Designing an antibody against the protease Prp

The surface this antibody covers is a stretch of strand near the target's C-terminus, together with neighbouring strands, one side of a helix and a few loops. The target is Prp, a ribosomal processing cysteine protease from Agathobacter, and the binder is an Fv, a pair of heavy-chain and light-chain variable domains.

Target sequence: MITVTIYQRCNNQHKEIIGYEMKGHAGYAESGFDIYCSAVSVLAITTANSLEQIAHVSIKEKESDGYLKIQITDEPNEASQILLQSMILGLKGILNDNGKKFLKVNFEEV

Starting antibody: VH: QVKLVQSGAEVKKPGASVKVSCKASGYDIETYIIAWVRQAPGQGLEWIGEILPELDSLNYAQKFQGRATMTADTSTSTVYMELSSLRSEDTAVYYCARPVYSPGGSYVWGQGTTVTVSS VL: DIQMTQSPSSLSASVGDRVTITCQASQDIGDDLNWYQQKPGKAPKLLIYYATNLQSGVPSRFSGSGSGTDYTFTISSLQPEDIATYYCQQTYGPELTFGGGTKVEIK

Here is the predicted structure of the unmutated complex.
């Protein structure tokens, strides 16, 4: 099971996304897992790069085998929220394309 | 803090449907996973399914696939679970809950809704 | 789906006794396991999450251990208020299955 956790907060009555974490279980060997793992990984990595290079927000990144955690360290801007919502839309697409067996998405208040 | 308040007890005949509501207070339900669990008299807990409204994500236990339907009304912060083609073995207390998936996550259960199926 | 085999189905012990309950998963669940306490007529109460983490406000006599497929719940010194049925639940798979429960009674 690949788990994506979206970190959100309420700031002056606005909900905003301030980070995310992706982790997969390295020993999970069910048929089709590697395709969904690759799809989720591309979404997560592309979003991290886009936050930095397109939205120009500062991020803290922790990465290891089967793991990625991204935290926005300065004030999120409109571009960062669009990019994060685009990643969430992609995750929704994966879930609706028979991905529910391999992907779980969760939201946490921070 | 999320508080989950469920609709009142229901008495139904075999073959009917029941729709149980679960209202979250103090927060929007859009990004909350809400699960449904039931417990027949003198028996253990049985997971029915879960809904995450933000992603239109629905997961049902195979036993309930085709009979259970979960929906959300985000304008009223309410999740619904409808069970069709009721049988006597569907007599149970039905709970909604916010399950814990990560350290430090929110945790809460509704008070339960008794559904009695009898002829 | 992932089956959870919980043992024993019931037990009877004296106040102050150490109580041990086990759950065995049909596959490795990566510590994605919760323990619940349920008293008659009430909703279940979370005691332990992620196999070993004590939920806030839960007494320290409750603990969880184990990994992989084998998990253990322990009450170090049974108290009268601990009369309840206890359930494990795995949260690893898409279907969040429960163990069959363990009814704990005082002698």
């Amino acid at each position: 099971m690949i788990t994506v956790t979206i970190y959100q907060r309420c700031n002056n009555q606005h909900k905003e996304i301030i980070g995310y974490e992706m982790k997969g279980h390295a020993g999970y060997a069910e048929s089709g897992f590697d395709i969904y793992c690759s799809a989720v990984s591309v979404l997560a990595i592309t979003t991290a790069n886009s936050l930095e290079q397109i939205a120009h927000v500062s991020i803290k990144e922790k990465e290891s085998d089967g793991y990625l955690k991204i935290q926005i360290t300065d004030e999120p801007n409109e571009a960062s929220q669009i990019l994060l919502q685009s990643m969430i839309l992609g995750l929704k697409g994966i879930l609706n394309d028979n991905g529910k067996k391999f992907l779980k998405v969760n939201f946490e208040e921070v | 803090q999320v508080k989950l308040v469920q609709s009142g007890a229901e008495v139904k005949k075999p073959g009917a449907s029941v729709k149980v509501s679960c209202k979250a207070s103090g927060y929007d339900i859009e990004t909350y996973i809400i699960a449904w669990v039931r417990q027949a008299p003198g028996q253990g807990l049985e997971w029915i399914g879960e809904i995450l409204p933000e992603l239109d994500s629905l997961n049902y236990a195979q036993k309930f696939q085709g009979r259970a339907t979960m929906t959300a009304d985000t304008s009223t912060s309410t999740v619904y679970m409808e069970l069709s083609s009721l049988r006597s073995e569907d007599t149970a207390v039905y709970y909604c809950a916010r399950p814990v998936y990560s350290p430090g996550g929110s945790y809460v259960w509704g008070q339960g809704t008794t559904v009695t199926v009898s002829s | 789906d992932i089956q959870m085999t919980q043992s024993p189905s019931s037990l009877s012990a004296s106040v102050g006794d150490r109580v041990t309950i086990t759950c065995q998963a049909s596959q490795d669940i990566g510590d994605d396991l919760n323990w619940y306490q349920q008293k008659p007529g009430k909703a279940p109460k979370l005691l332990i999450y992620y196999a070993t983490n004590l939920q806030s406000g839960v007494p320290s006599r409750f603990s969880g251990s184990g990994s992989g497929t084998d998990y253990t719940f322990t009450i170090s010194s049974l108290q009268p208020e601990d009369i309840a049925t206890y359930y494990c639940q795995q949260t690893y798979g898409p279907e969040l299955t429960f163990g069959g429960g363990t009814k704990v009674e005082i002698k």

All structures and binding outcomes here are computed, not measured. Numbering runs sequentially along each chain rather than following an antibody scheme. Each candidate is compared with the working design, the best one so far.

1. With heavy-chain T to D at position 31 and light-chain G to Y at position 30, the antibody is predicted to engage the target far less strongly. Heavy-chain T31 normally hydrogen bonds to target Q8 and rests against target F107, while light-chain G30 only grazes target H25. The candidate has no reliable modelled pose, so the contacts cannot say which mutation is responsible.

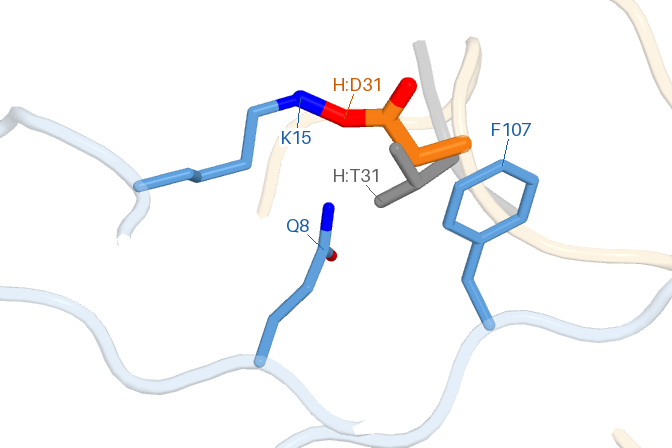
Heavy-chain T to D at position 31 near target Q8, K15 and F107, with the old side chain gray, the new one orange and target residues blue. The close-ups each come from a single predicted structure, whose polar contacts are dashed; the discussion ignores those that don't recur across predictions.

2. Modelling heavy-chain L to E at position 58 with light-chain Y to K at position 92 suggests roughly unchanged binding. Heavy-chain E58 gains a backbone hydrogen bond to target K100. However, the new lysine gives up the tyrosine's contact with target H25, and light-chain G93 loses its backbone bond to target K104. Gain and losses may cancel, and neither mutation is kept.

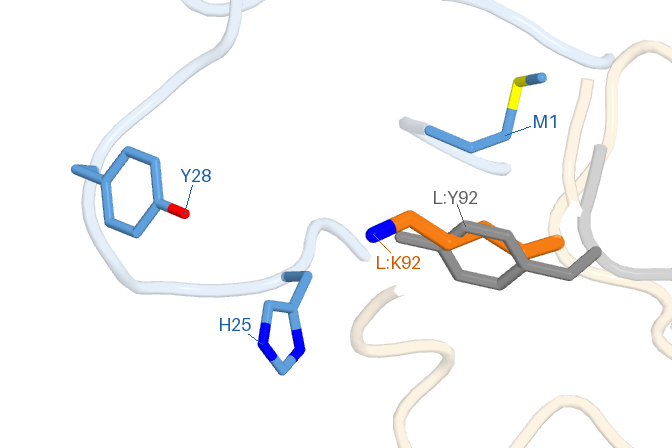
Light-chain Y to K at position 92, with target M1, H25 and Y28.

3. This candidate has heavy-chain E to L at position 54, V to R at position 100 and G to S at position 104, and predicted binding is greatly diminished. Of the original residues, only heavy-chain E54 has a steady contact, against target F107. No dependable pose emerges, leaving the cause open.

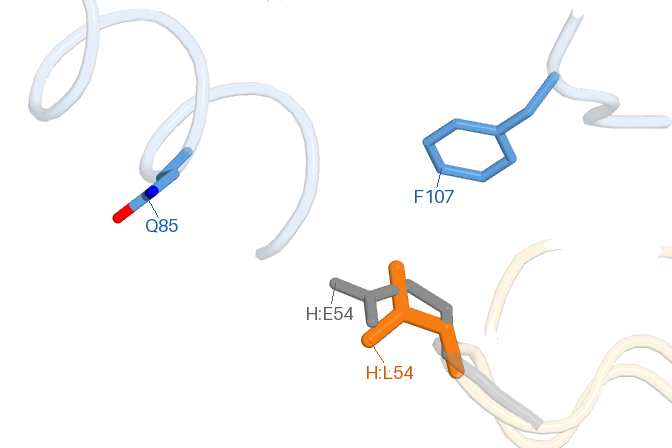
Heavy-chain E to L at position 54, with target Q85 and F107.

4. In silico, heavy-chain E to K at position 54 and S to D at position 57, with light-chain I to V at position 29, should lower affinity sharply. Heavy-chain S57 only brushes target K100, and light-chain I29 makes no lasting contact. Again the pose is uncertain. Both candidates that replace heavy-chain E54 fare badly, hinting that it matters, though neither isolates it.

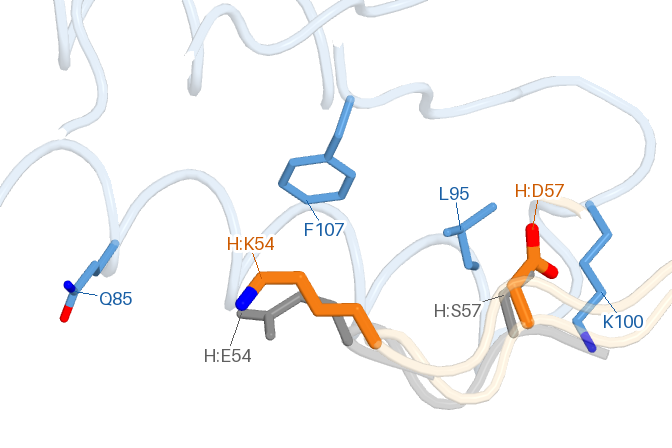
Heavy-chain E to K at position 54 and S to D at position 57, with target Q85, L95, K100 and F107.

5. Swapped into the working design, heavy-chain L to I at position 58 and light-chain G to Y at position 30 boost predicted binding. The isoleucine stays as marginal to target K100 as the leucine, but the tyrosine lays a ring against target H25, which glycine could hardly reach. That is the likelier source of the gain, and it casts suspicion on the aspartate in candidate 1. Both mutations carry forward.

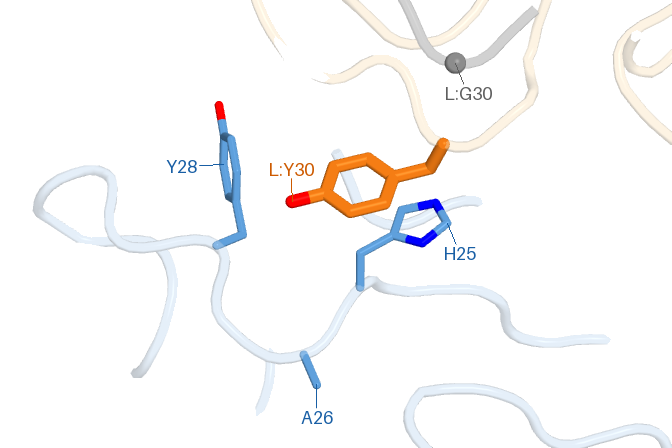
Light-chain G to Y at position 30, with target H25, A26 and Y28.

6. Carrying heavy-chain S to N at position 57, plus light-chain Y to E at position 92 and P to F at position 94, the antibody improves in predicted binding. Light-chain E92 keeps the tyrosine's bond to the target M1 backbone and trades ring contacts with target H25 and Y28 for a hydrogen bond to H25. Light-chain F94 shifts from target M1 to K100 and K101, whose long hydrocarbon stems can suit an aromatic ring. Heavy-chain N57 skims target L95, and heavy-chain I58 gains a backbone bond to target K100. The credit cannot be divided, and all three mutations stay.

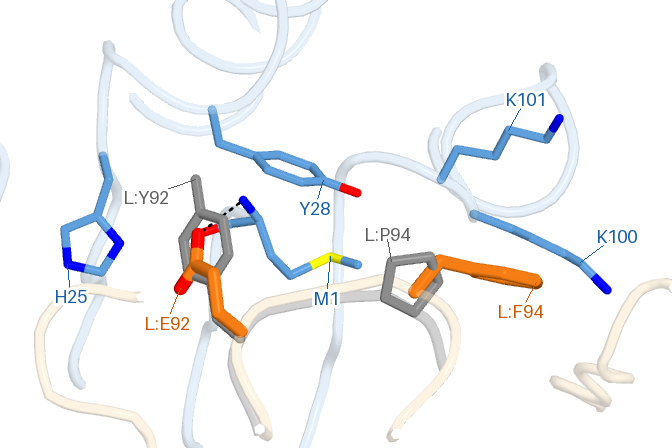
Light-chain Y to E at position 92 and P to F at position 94, with target M1, H25, Y28, K100 and K101.

7. The variant with heavy-chain D to W at position 28 and T to D at position 31 is expected to bind much less strongly. It removes the aspartate that forms a salt bridge with target K15 and the threonine that meets target Q8 and F107. Without a trustworthy pose, the damage is hard to assign, but heavy-chain D31 is shared with candidate 1.

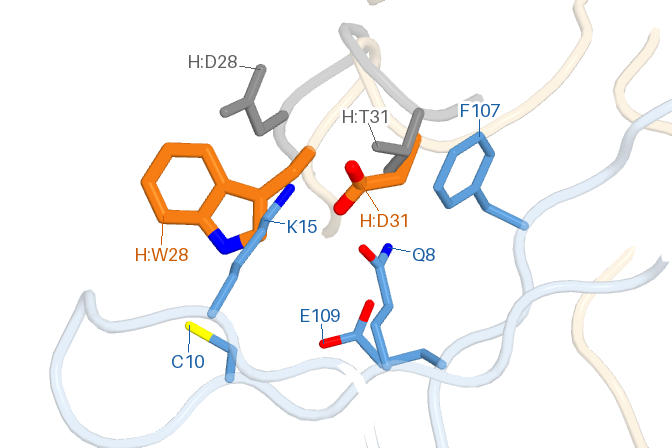
Heavy-chain mutations at positions 28 and 31, overlaid on the earlier pose, with target Q8, K15 and F107.

8. Calculations on heavy-chain I to Y at position 33 and V to N at position 100 suggest poorer binding. Heavy-chain I33 sits against target N106, whereas the tyrosine meets target K104. Heavy-chain position 100 stays out of steady contact. Despite small gains elsewhere, heavy-chain T31 loses target Q8 and heavy-chain L52 loses target F107, so the bulkier ring may be displacing its neighbours.

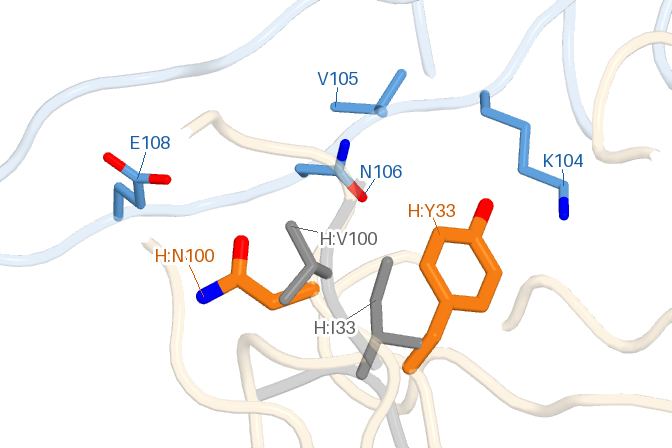
Heavy-chain I to Y at position 33 and V to N at position 100, with target K104, V105, N106 and E108.

9. Here heavy-chain D to W at position 28 joins I to Y at position 33 and V to N at position 100, and modelled binding is diminished. The salt bridge to target K15 disappears, the tyrosine again meets target K104, and heavy-chain R98 loses its bonds to the target F107 backbone and E108. The outcome resembles candidate 8, suggesting the tryptophan adds little harm.

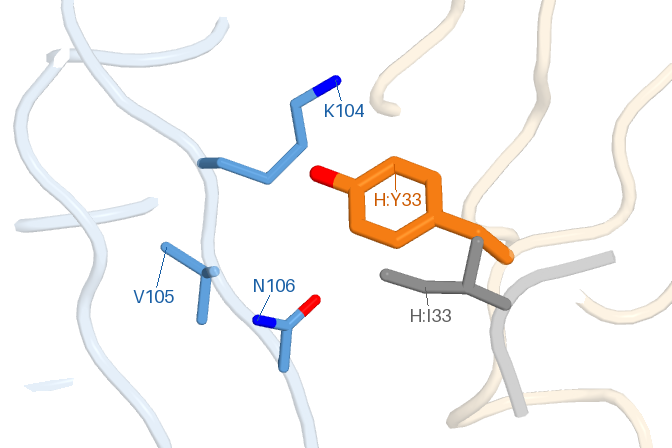
Heavy-chain I to Y at position 33, with target K104, V105 and N106.

10. By prediction, heavy-chain D to W at position 28, I to V at position 29 and Y to W at position 32 should raise affinity. Heavy-chain W28 gives up the salt bridge and only grazes target K15, W32 just reaches target E109, and V29 has no steady contact. These contacts do not explain the gain, which might come from the shape of the loop. All three enter the working design.

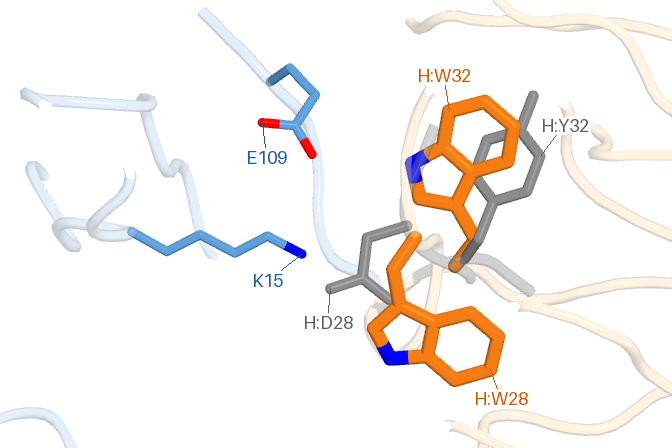
Heavy-chain D to W at position 28 and Y to W at position 32, with target K15 and E109.

11. Introducing heavy-chain T to D at position 31 and I to Y at position 33 impairs predicted binding. The aspartate keeps the hydrogen bond to target Q8 and adds a salt bridge to target K15. The tyrosine leaves target N106 for K104 and V105, bonding to the latter's backbone. These extra bonds do not explain the decline, though burying polar groups can cost more than their bonds repay.

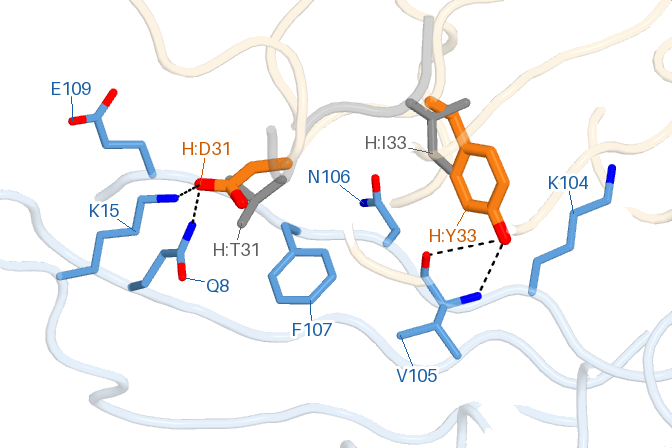
Heavy-chain T to D at position 31 and I to Y at position 33, with target Q8, K15, K104, V105 and N106.

12. With heavy-chain T to D at position 31, W to Y at position 32 and I to Y at position 33, the antibody is greatly impaired in modelled binding. Heavy-chain D31 and Y33 behave much as before. Heavy-chain Y32 now presses against target F107 and E108, while heavy-chain R98 loses its bonds to both. Only position 32 differs from candidate 11, so tryptophan appears preferable in this setting, perhaps because it leaves the arginine undisturbed.

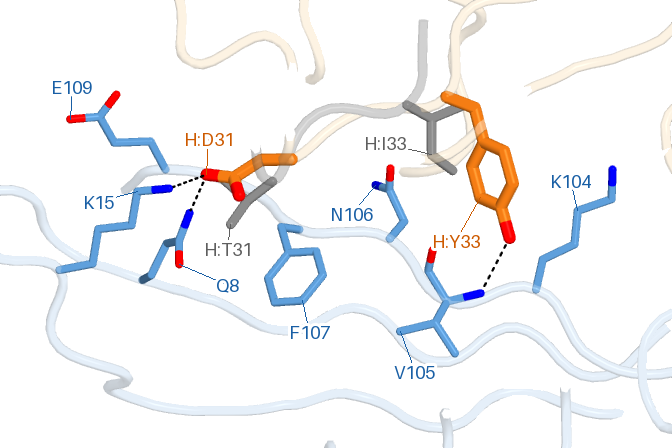
Heavy-chain T to D at position 31 and I to Y at position 33, with target Q8, K15, K104, V105 and F107.

13. The variant with heavy-chain L to M at position 55 and N to E at position 59, plus light-chain D to Y at position 28, is predicted to engage the target less strongly. Methionine keeps the leucine's contacts with target K92, V105 and F107 and extends to target I88, L91 and L95. The other two positions contribute little contact before or after, but heavy-chain I58 loses its backbone bond to target K100. That loss, or methionine's flexibility, may outweigh the wider reach.

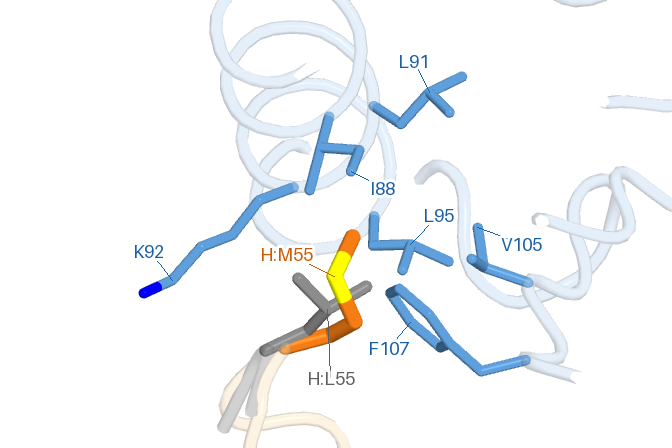
Heavy-chain L to M at position 55, with target I88, L91, K92, L95, V105 and F107.

14. Modelling heavy-chain T to D at position 31 with G to P at position 104 suggests far poorer binding, and no pose can be trusted. The threonine facing target Q8 and F107 is replaced again. Heavy-chain G104 has no steady target contact, but proline could restrict a backbone shape that its loop needs.

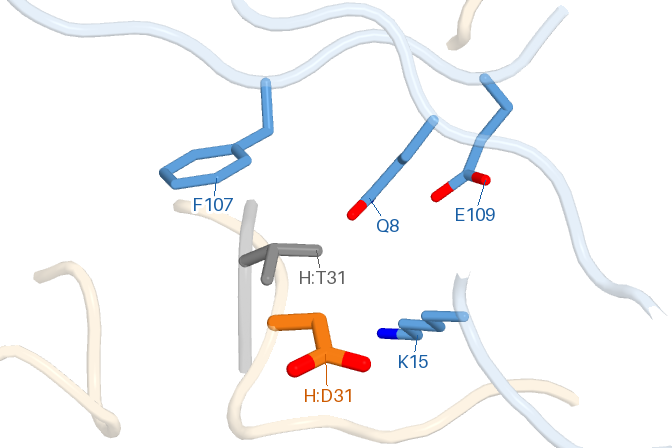
Heavy-chain T to D at position 31, overlaid on the earlier pose, with target Q8, K15 and F107.

15. This candidate combines heavy-chain T to V at position 31 and I to V at position 58 with light-chain G to S at position 93, and predicted binding is greatly diminished. Valine has threonine's shape without its hydroxyl, and heavy-chain V31 keeps target F107 but loses Q8. Heavy-chain V58 retains the backbone bond to target K100, and light-chain S93 only skims the target. Light-chain D32 also loses its salt bridge to target K23, so the missing hydroxyl may be only part of the cause.

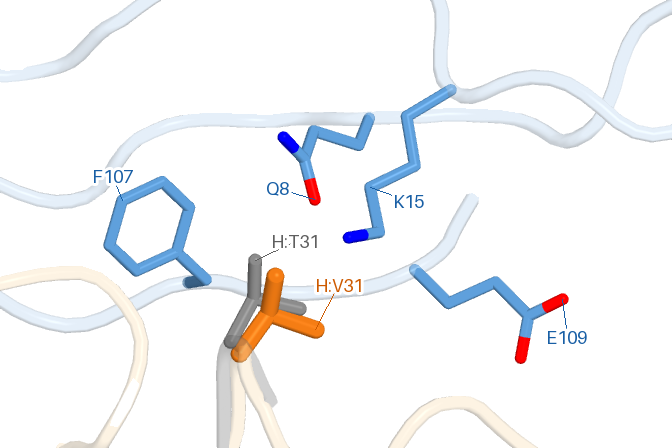
Heavy-chain T to V at position 31, with target Q8, K15, F107 and E109.

16. In silico, heavy-chain L to S at position 55, N to H at position 59 and R to P at position 98 should lower affinity steeply. Serine cannot match the leucine's hydrophobic contact with target V105 and F107, and proline cannot make the arginine's bonds to target F107 and E108. Heavy-chain N59 only brushes target K100. No reliable pose remains, and either larger loss could be responsible.

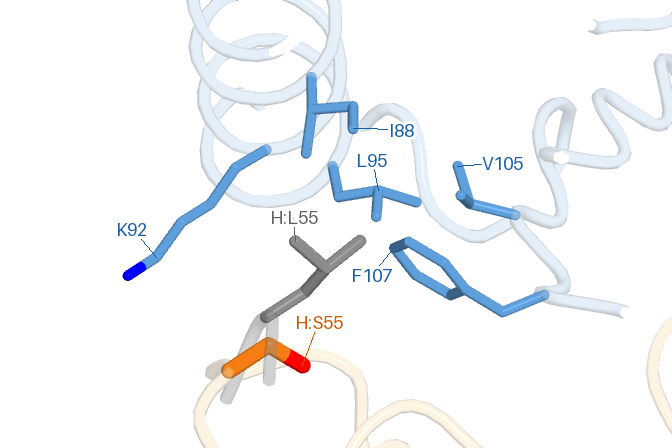
Heavy-chain L to S at position 55, overlaid on the earlier pose, with target K92, L95, V105 and F107.

The best design is candidate 10, which includes the mutations from candidates 5 and 6. It has a confidently modelled interface and is predicted to bind far better than the starting antibody.

Final antibody: VH: QVKLVQSGAEVKKPGASVKVSCKASGYWVETWIIAWVRQAPGQGLEWIGEILPELDNINYAQKFQGRATMTADTSTSTVYMELSSLRSEDTAVYYCARPVYSPGGSYVWGQGTTVTVSS VL: DIQMTQSPSSLSASVGDRVTITCQASQDIYDDLNWYQQKPGKAPKLLIYYATNLQSGVPSRFSGSGSGTDYTFTISSLQPEDIATYYCQQTEGFELTFGGGTKVEIK

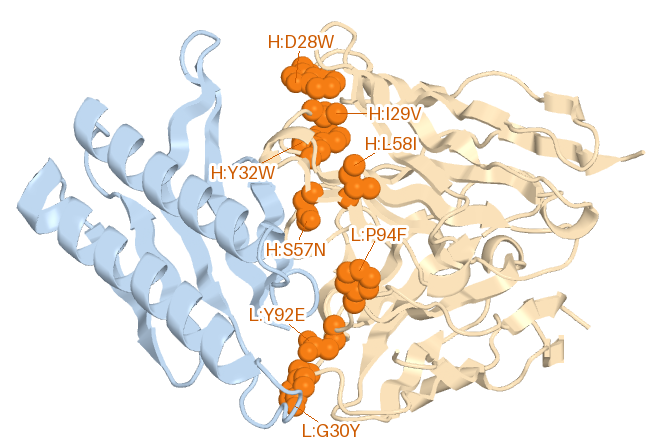
The final complex, with the target pale blue, the antibody pale orange and side chains that differ from the start as orange spheres.

The predictions favor a firm hold on the target strand from K104 to E108. Target F107 is surrounded by heavy-chain T31 and the leucines at positions 52 and 55, with the threonine's hydroxyl also serving target Q8. Compact heavy-chain I33 and aromatic Y101 cover target N106. Around this centre, charges pair up: heavy-chain R98 with target E108, heavy-chain E50 with target K104, heavy-chain D56 with target K92, and light-chain D32 with target K23.

At the edges, the favored designs have light-chain tyrosine at position 30 and glutamate at position 92 for target H25, light-chain phenylalanine at position 94 for target K100, and tryptophan at heavy-chain position 32.

The predictions argue against aspartate or valine at heavy-chain position 31 and tyrosine at position 33, and counsel caution over replacing heavy-chain E54, L55, R98 or G104, although all were changed alongside other residues. They also warn against chasing extra contacts, since a new salt bridge or a wider hydrophobic reach can accompany weaker predicted binding.